# Tuning a minibinder against a YdhG-like protein

The target is a bacterial YdhG-like domain-containing protein: MIKKENVNSIDTYIGQFPAEIQEILQEIRQVIKEAAPEAEEKISYQMPTFYQGGNLVHFAAYKNHIGFYPAPSGIEKFKQELSKYKGAKGSVQFPLNQPIPFDLIQKIVAFRVAENQILSENKQKKRKTEAGIKNKNVNDDPELGKQDDR

The starting design is a helical minibinder of 92 residues: MSALEEVRALKKKAEEVIEEVPGEDENPEEKKQIAKNFLELLKKNADSPEAKKAVKDVEKAAKIAESPLDLVIMAFIVMEAYEEELEEEAEQ

Predicted structure:
């Protein structure tokens, strides 16, 4: 079998599948866009990827399941809700012969957005602190933004 | 080589294989051989306890993977996870 052409967009990726699978993939894409409206769409590791302050999630279609890759923290945070699915470290499989859990995907992505934002802010503060610059007066409040669980 | 350096090397090997593995290969014996070769590659390059633990997690993923591409992507994700954990430990 000839290898598929280079995939450079989520549209191109989705277009290579049968119509039923395309519909599922577009709905996953839409759910992620709604949970992460500022995220950039791209292709990484031959997969649809959403990026905001780092990779948020990837997803891919296989013969019998959707692979969903929300990082280990996304898996661990929702471990109880994901317990009925097969998975590995950082990965979960959603069987195509069952309804895709779109509401759960939304929650996982929202968590990953909030997590990436906090990690990005901490990296910026850490670099400024390690530079040892006392004369830079920054009006940032390090405790800002802890509100998204309520 | 540090555990972090080993895990980064394993992650890079997985990434390189992702770029070269056929998307859908319908030959069951070829799929089996590709997966076996990939697992052997990771095992050969994992000396530290942390890298060996990561490879064991990949072996567990191999039991549920549907294709070599599925397996190699899961392996990349496993290595990325261990890389992140080791980077945090190095900061402490």
């Amino acid at each position: 079998m000839i290898k598929k052409e280079n995939v450079n967009s989520i549209d191109t990726y989705i277009g290579q599948f049968p119509a039923e699978i395309q519909e599922i993939l577009q709905e996953i894409r839409q759910v992620i866009k709604e949970a992460a409206p500022e995220a950039e769409e791209k292709i990484s590791y031959q997969m649809p990827t959403f990026y905001q302050g780092g990779n948020l999630v990837h997803f891919a279609a296989y013969k019998n399941h959707i692979g969903f890759y929300p990082a280990p923290s996304g898996i661990e945070k929702f471990k109880q809700e994901l317990s009925k699915y097969k998975g590995a470290k950082g990965s979960v499989q959603f069987p195509l012969n069952q309804p895709i859990p779109f509401d759960l995907i939304q929650k996982i992505v929202a968590f990953r957005v909030a997590e990436n934002q906090i990690l990005s802010e901490n990296k910026q503060k850490k670099r400024k602190t390690e530079a040892g610059i006392k004369n830079k007066n920054v009006n940032d409040d390090p405790e800002l933004g802890k509100q998204d669980d309520r | 080589m540090s555990a972090l350096e080993e895990v980064r090397a394993l992650k890079k090997k997985a990434e390189e294989v992702i770029e070269e593995v056929p998307g859908e290969d319908e030959n069951p014996e070829e799929k089996k051989q590709i997966a076996k070769n990939f697992l052997e590659l990771l095992k050969k390059n994992a000396d530290s306890p942390e890298a060996k633990k990561a490879v064991k997690d990949v072996e567990k993923a191999a039991k549920i993977a549907e294709s070599p591409l599925d397996l190699v992507i899961m392996a990349f994700i496993v290595m990325e996870a261990y890389e992140e954990e080791l980077e945090e430990e190095a900061e402490q």

The binder's fourth helix lies across the target's strand residues M47 and Y69 and reaches P72 and K89, where binder E85 forms a salt bridge with the lysine. Helix 1 meets the target loop carrying Y45 and Q46. Helix 3 rests against target K86, G87 and Q93, and the loop after it meets target N64 and H65.

Each candidate adds a mutation to the running best, initially the starting design, and is compared with it. All structures and effects here are computational predictions, with no experiment to confirm them.

## Helix 3 and the following loop

The first candidate is A61F, at a helix 3 alanine that only grazes target A88. It is predicted to be strongly deleterious. The binder can no longer be placed reliably on the target, perhaps because a phenyl ring needs far more room than the methyl group it replaces.

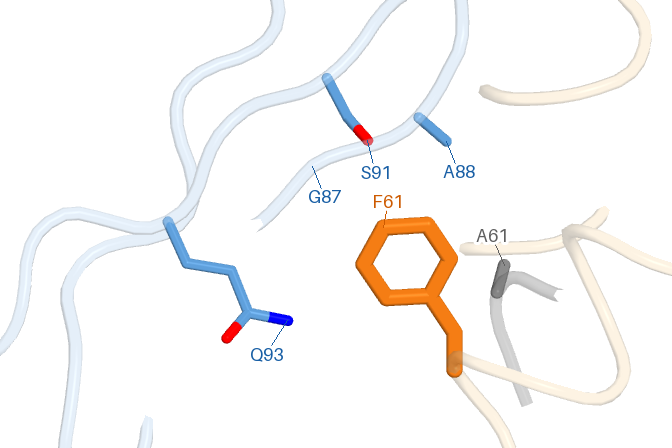
A61F beside target G87, A88, S91 and Q93, with the old side chain in gray, the new one in orange and target residues in blue. Each close-up shows one of several predicted models, with close polar atoms joined by dashes; the description keeps to bonds found in a majority of the models.

I64E changes an isoleucine that rests against target K86, G87 and Q93 and has a backbone hydrogen bond to Q93. The mutation is predicted to be harmful. The binder adopts a different pose, in which E64 touches target Y45 and hydrogen-bonds to its backbone. A charged side chain probably cannot supply the nonpolar packing that favored the original arrangement.

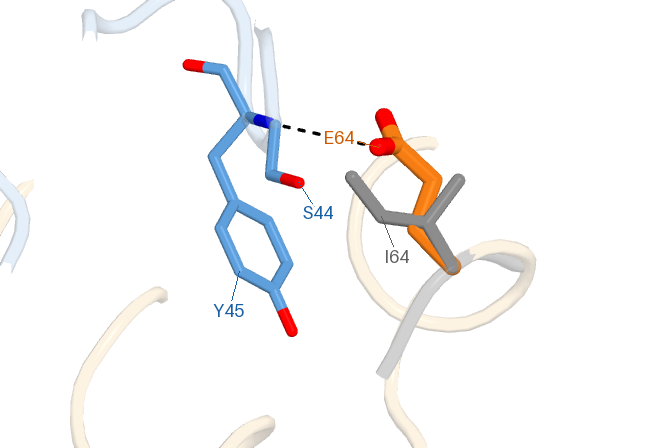
I64E near target S44 and Y45, with the old binder overlaid on the new pose.

In the loop, E66I replaces a glutamate that lies against target N64 and H65, hydrogen-bonding to the histidine and to the N64 backbone. The predicted effect is severely deleterious, and no dependable binding mode emerges. Isoleucine's side chain cannot form hydrogen bonds, which suggests that these polar links help anchor the loop.

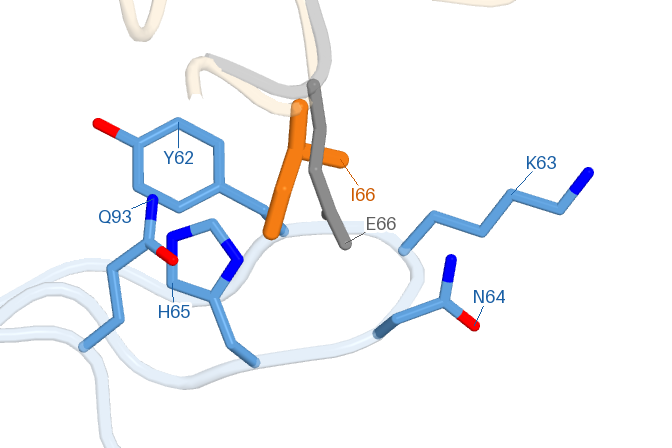
E66I overlaid on the earlier pose, near target Y62, K63, N64 and H65.

## Helix 4 and the target's strands

I77E puts an acid where the binder's isoleucine contacts target Y69 and G90. This is predicted to be very harmful, leaving the complex uncertain. A likely cost is that the carboxylate is shielded from water without finding a suitable partner.

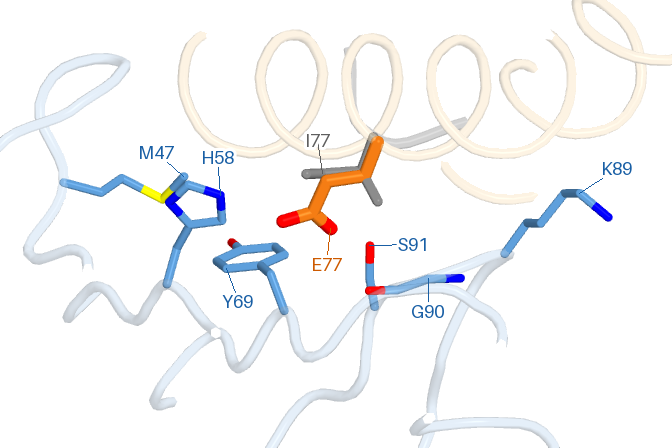
I77E overlaid on the earlier pose, among target H58, Y69, K89 and G90.

Near the start of the helix, D70M swaps out an aspartate that leans on target Y62. It is predicted to be deleterious. Methionine keeps that contact and reaches target H65 and Q93, while binder I64 loses its packing against Q93. Touching more residues may count for little when a nonpolar side chain meets polar groups and disturbs a neighbor's contact.

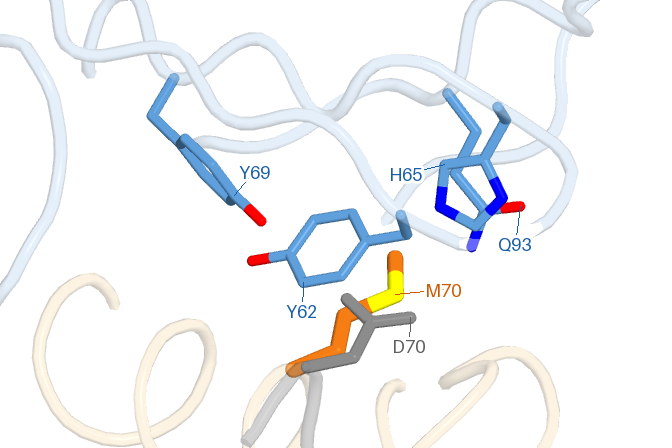
D70M with target Y62, H65, Y69 and Q93.

I77R returns to the isoleucine beside target Y69 and G90, this time with a positive charge. The mutation is predicted to be strongly beneficial, and this candidate becomes the running best. Arginine hydrogen-bonds to target H58 and the Y69 backbone while lying against A71 and G90. Its long stem plausibly preserves packing, and its tip donates hydrogen bonds that neither isoleucine nor glutamate can offer.

Changes elsewhere may contribute too. Binder E15 gains a hydrogen bond to target Y45, binder V21 gains a backbone hydrogen bond to target Q46, and binder E66 now touches target Y62. Binder I18 gives up its packing against Q46.

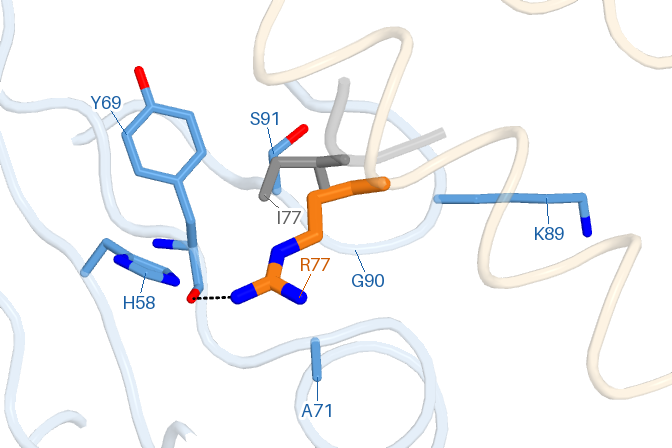
I77R with target H58, Y69, A71 and G90.

With R77 carried forward, I73F enlarges a side chain nestled among target Y45, M47 and Y69. A large harmful effect is predicted, with no trustworthy placement of the binder. Both residues are hydrophobic, so shape is the likely problem: a rigid ring may not fit where the branched isoleucine does.

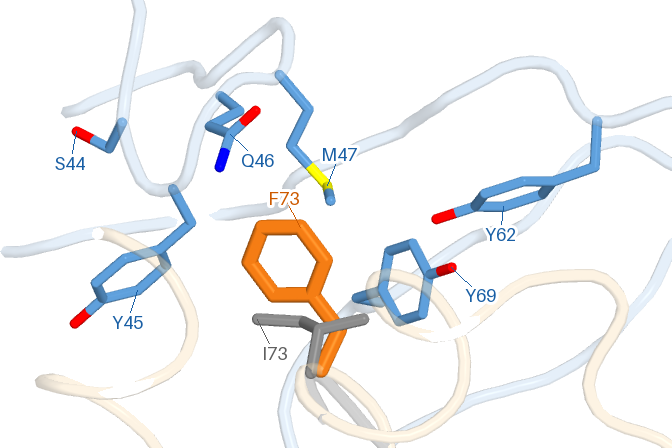
I73F overlaid on the earlier pose, among target Y45, M47, Y62 and Y69.

V78Y alters a valine in only glancing contact with target A88 and K89. This candidate is predicted to be highly deleterious. Its binding geometry is unresolved, but tyrosine could crowd that target loop or disturb the binder's own helix packing.

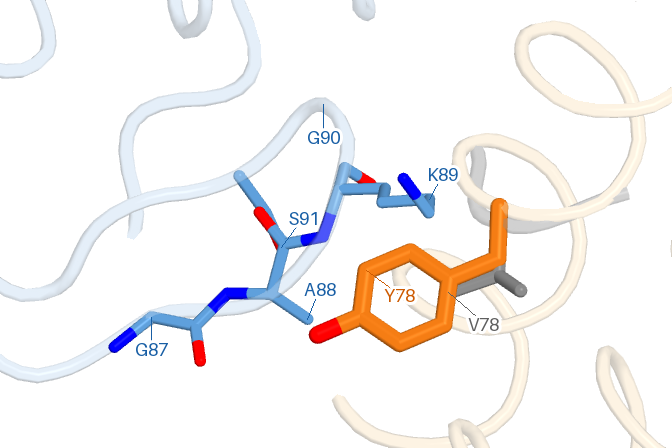
V78Y overlaid on the earlier pose, beside the target loop from G87 to S91.

## The binder's loops and helix 1

S67L replaces a serine that touches target Y62 from the loop before helix 4. It is predicted to be very harmful, and the binder finds no convincing position. Serines just ahead of a helix often cap it with a hydrogen bond, so leucine may remove local support as well as add bulk.

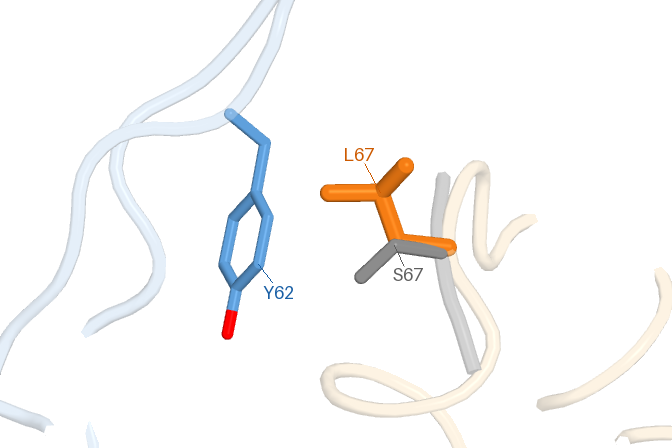
S67L overlaid on the earlier pose, next to target Y62.

On helix 1, E15F exchanges a glutamate that both contacts and hydrogen-bonds to target Y45. The exchange is predicted to be deleterious. Phenylalanine still lies against the tyrosine, but the hydrogen bond disappears, as does one from binder E66 to the backbone of target H65. Aromatic contact apparently does not make up for the lost polar bonds.

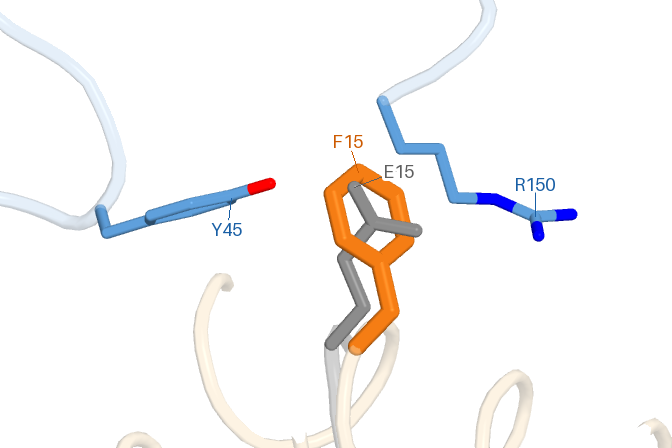
E15F with target Y45 and R150.

V21R mutates a loop valine that has a backbone hydrogen bond to target Q46. The prediction is strongly deleterious, with no reliable arrangement of the partners. Arginine could in principle make the same backbone bond, so this contact does not explain the result.

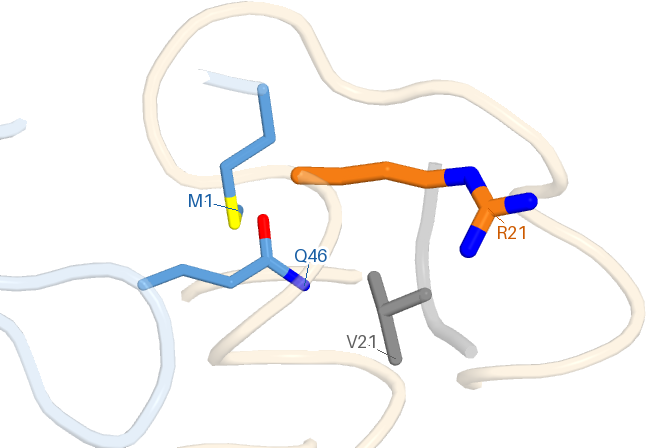
V21R overlaid on the earlier pose, near target M1 and Q46.

Nearby, E19L makes a hydrophobic residue of a helix 1 glutamate that just brushes target Y45 and Q46. It is predicted to be severely harmful, and the binder's placement becomes doubtful. Such faint contacts offer no clear reason for so large an effect.

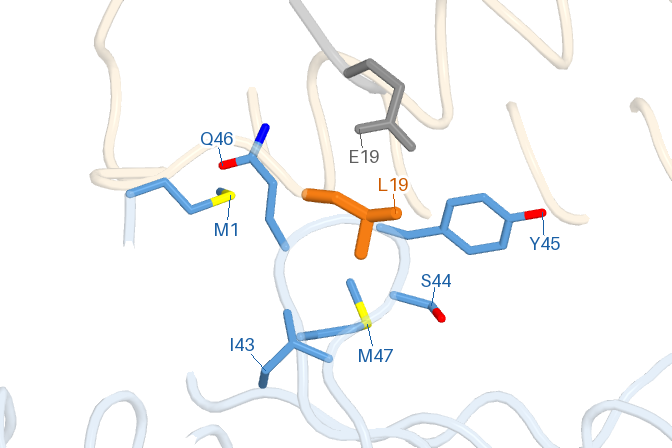
E19L overlaid on the earlier pose, near target S44, Y45, Q46 and M47.

## Helix 4 beside target K89 and H65

V78M places a flexible side chain at the valine that skims target A88 and K89. The mutation is predicted to be strongly deleterious, yielding no well-defined complex. Since methionine and tyrosine fare alike, the position may have little room for anything larger than valine.

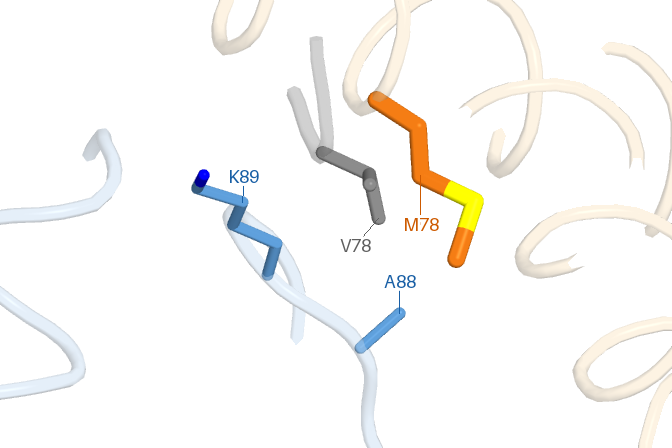
V78M with target A88 and K89.

D70E lengthens an aspartate that, in the running best, touches target Y62 and hydrogen-bonds to H65 and Y69. This is predicted to be helpful, and the mutation joins I77R in the running best. Glutamate sits against target Y62 and H65 and hydrogen-bonds to H65 and Q93. The extra methylene seems to position the same charge better among these polar groups.

Some contacts are lost along the way: the bond to target Y69, binder E66's bond to the H65 backbone, and the packing of binder S67 and L69 against target Y62 and M47, respectively.

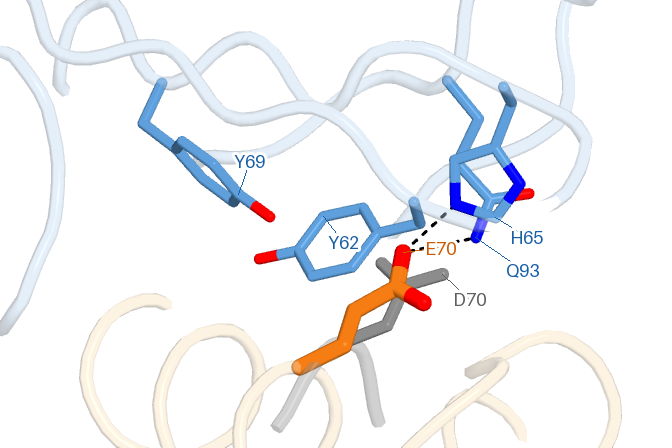
D70E with target Y62, H65, Y69 and Q93.

E70Y then substitutes an aromatic ring for that glutamate, with its links to target Y62, H65 and Q93. It is predicted to be very harmful, and no credible docking remains. Together with the methionine result, this suggests that the site prefers a carboxylate to a bulky neutral group.

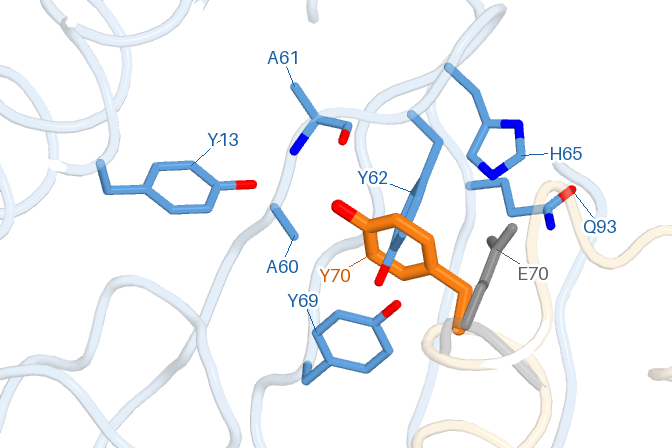
E70Y overlaid on the earlier pose, among target Y62, H65, Y69 and Q93.

## The whole interface

The best design overall is I77R/D70E, a combination predicted to be strongly beneficial relative to the start, with a confidently modelled interface.

Its sequence is: MSALEEVRALKKKAEEVIEEVPGEDENPEEKKQIAKNFLELLKKNADSPEAKKAVKDVEKAAKIAESPLELVIMAFRVMEAYEEELEEEAEQ

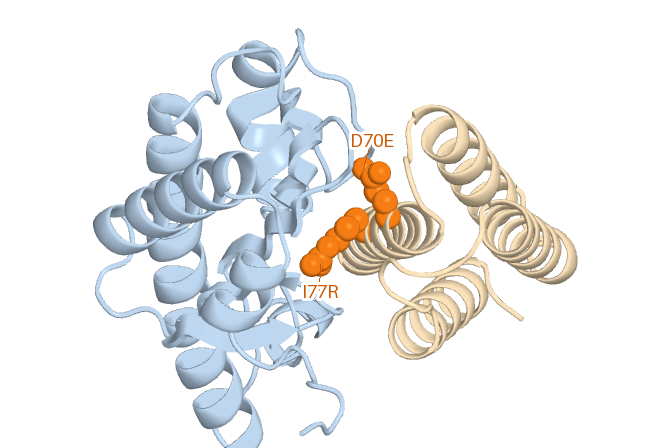
The final complex, with the target in pale blue, the binder in pale orange and the I77R/D70E side chains as orange spheres.

The predictions favor a binder whose helix 4 combines close hydrophobic packing with long polar side chains. They prefer arginine at position 77, which in the final model hydrogen-bonds to target H58 and rests on G90, and glutamate at 70, reaching target H65 and Q93. Between them, isoleucine at 73 suits target M47 and Y69.

Around this center, they favor isoleucine at binder position 64 against target K86, G87 and Q93, glutamate at 66 for the target's K63 to H65 stretch, and glutamate at 15 for target Y45. Binder I18 and F76 also contact Y45, and binder E85 pairs with target K89, though these positions are untested.

The predictions disfavor extra bulk at binder positions 61, 67, 73 and 78, an acid at 64 or 77, arginine at 21, and hydrophobic replacements for the acids at 15, 19, 66 and 70. Even where the binder hardly meets the target, as at A61, E19 and V78, they favor the existing residue over the replacements tried.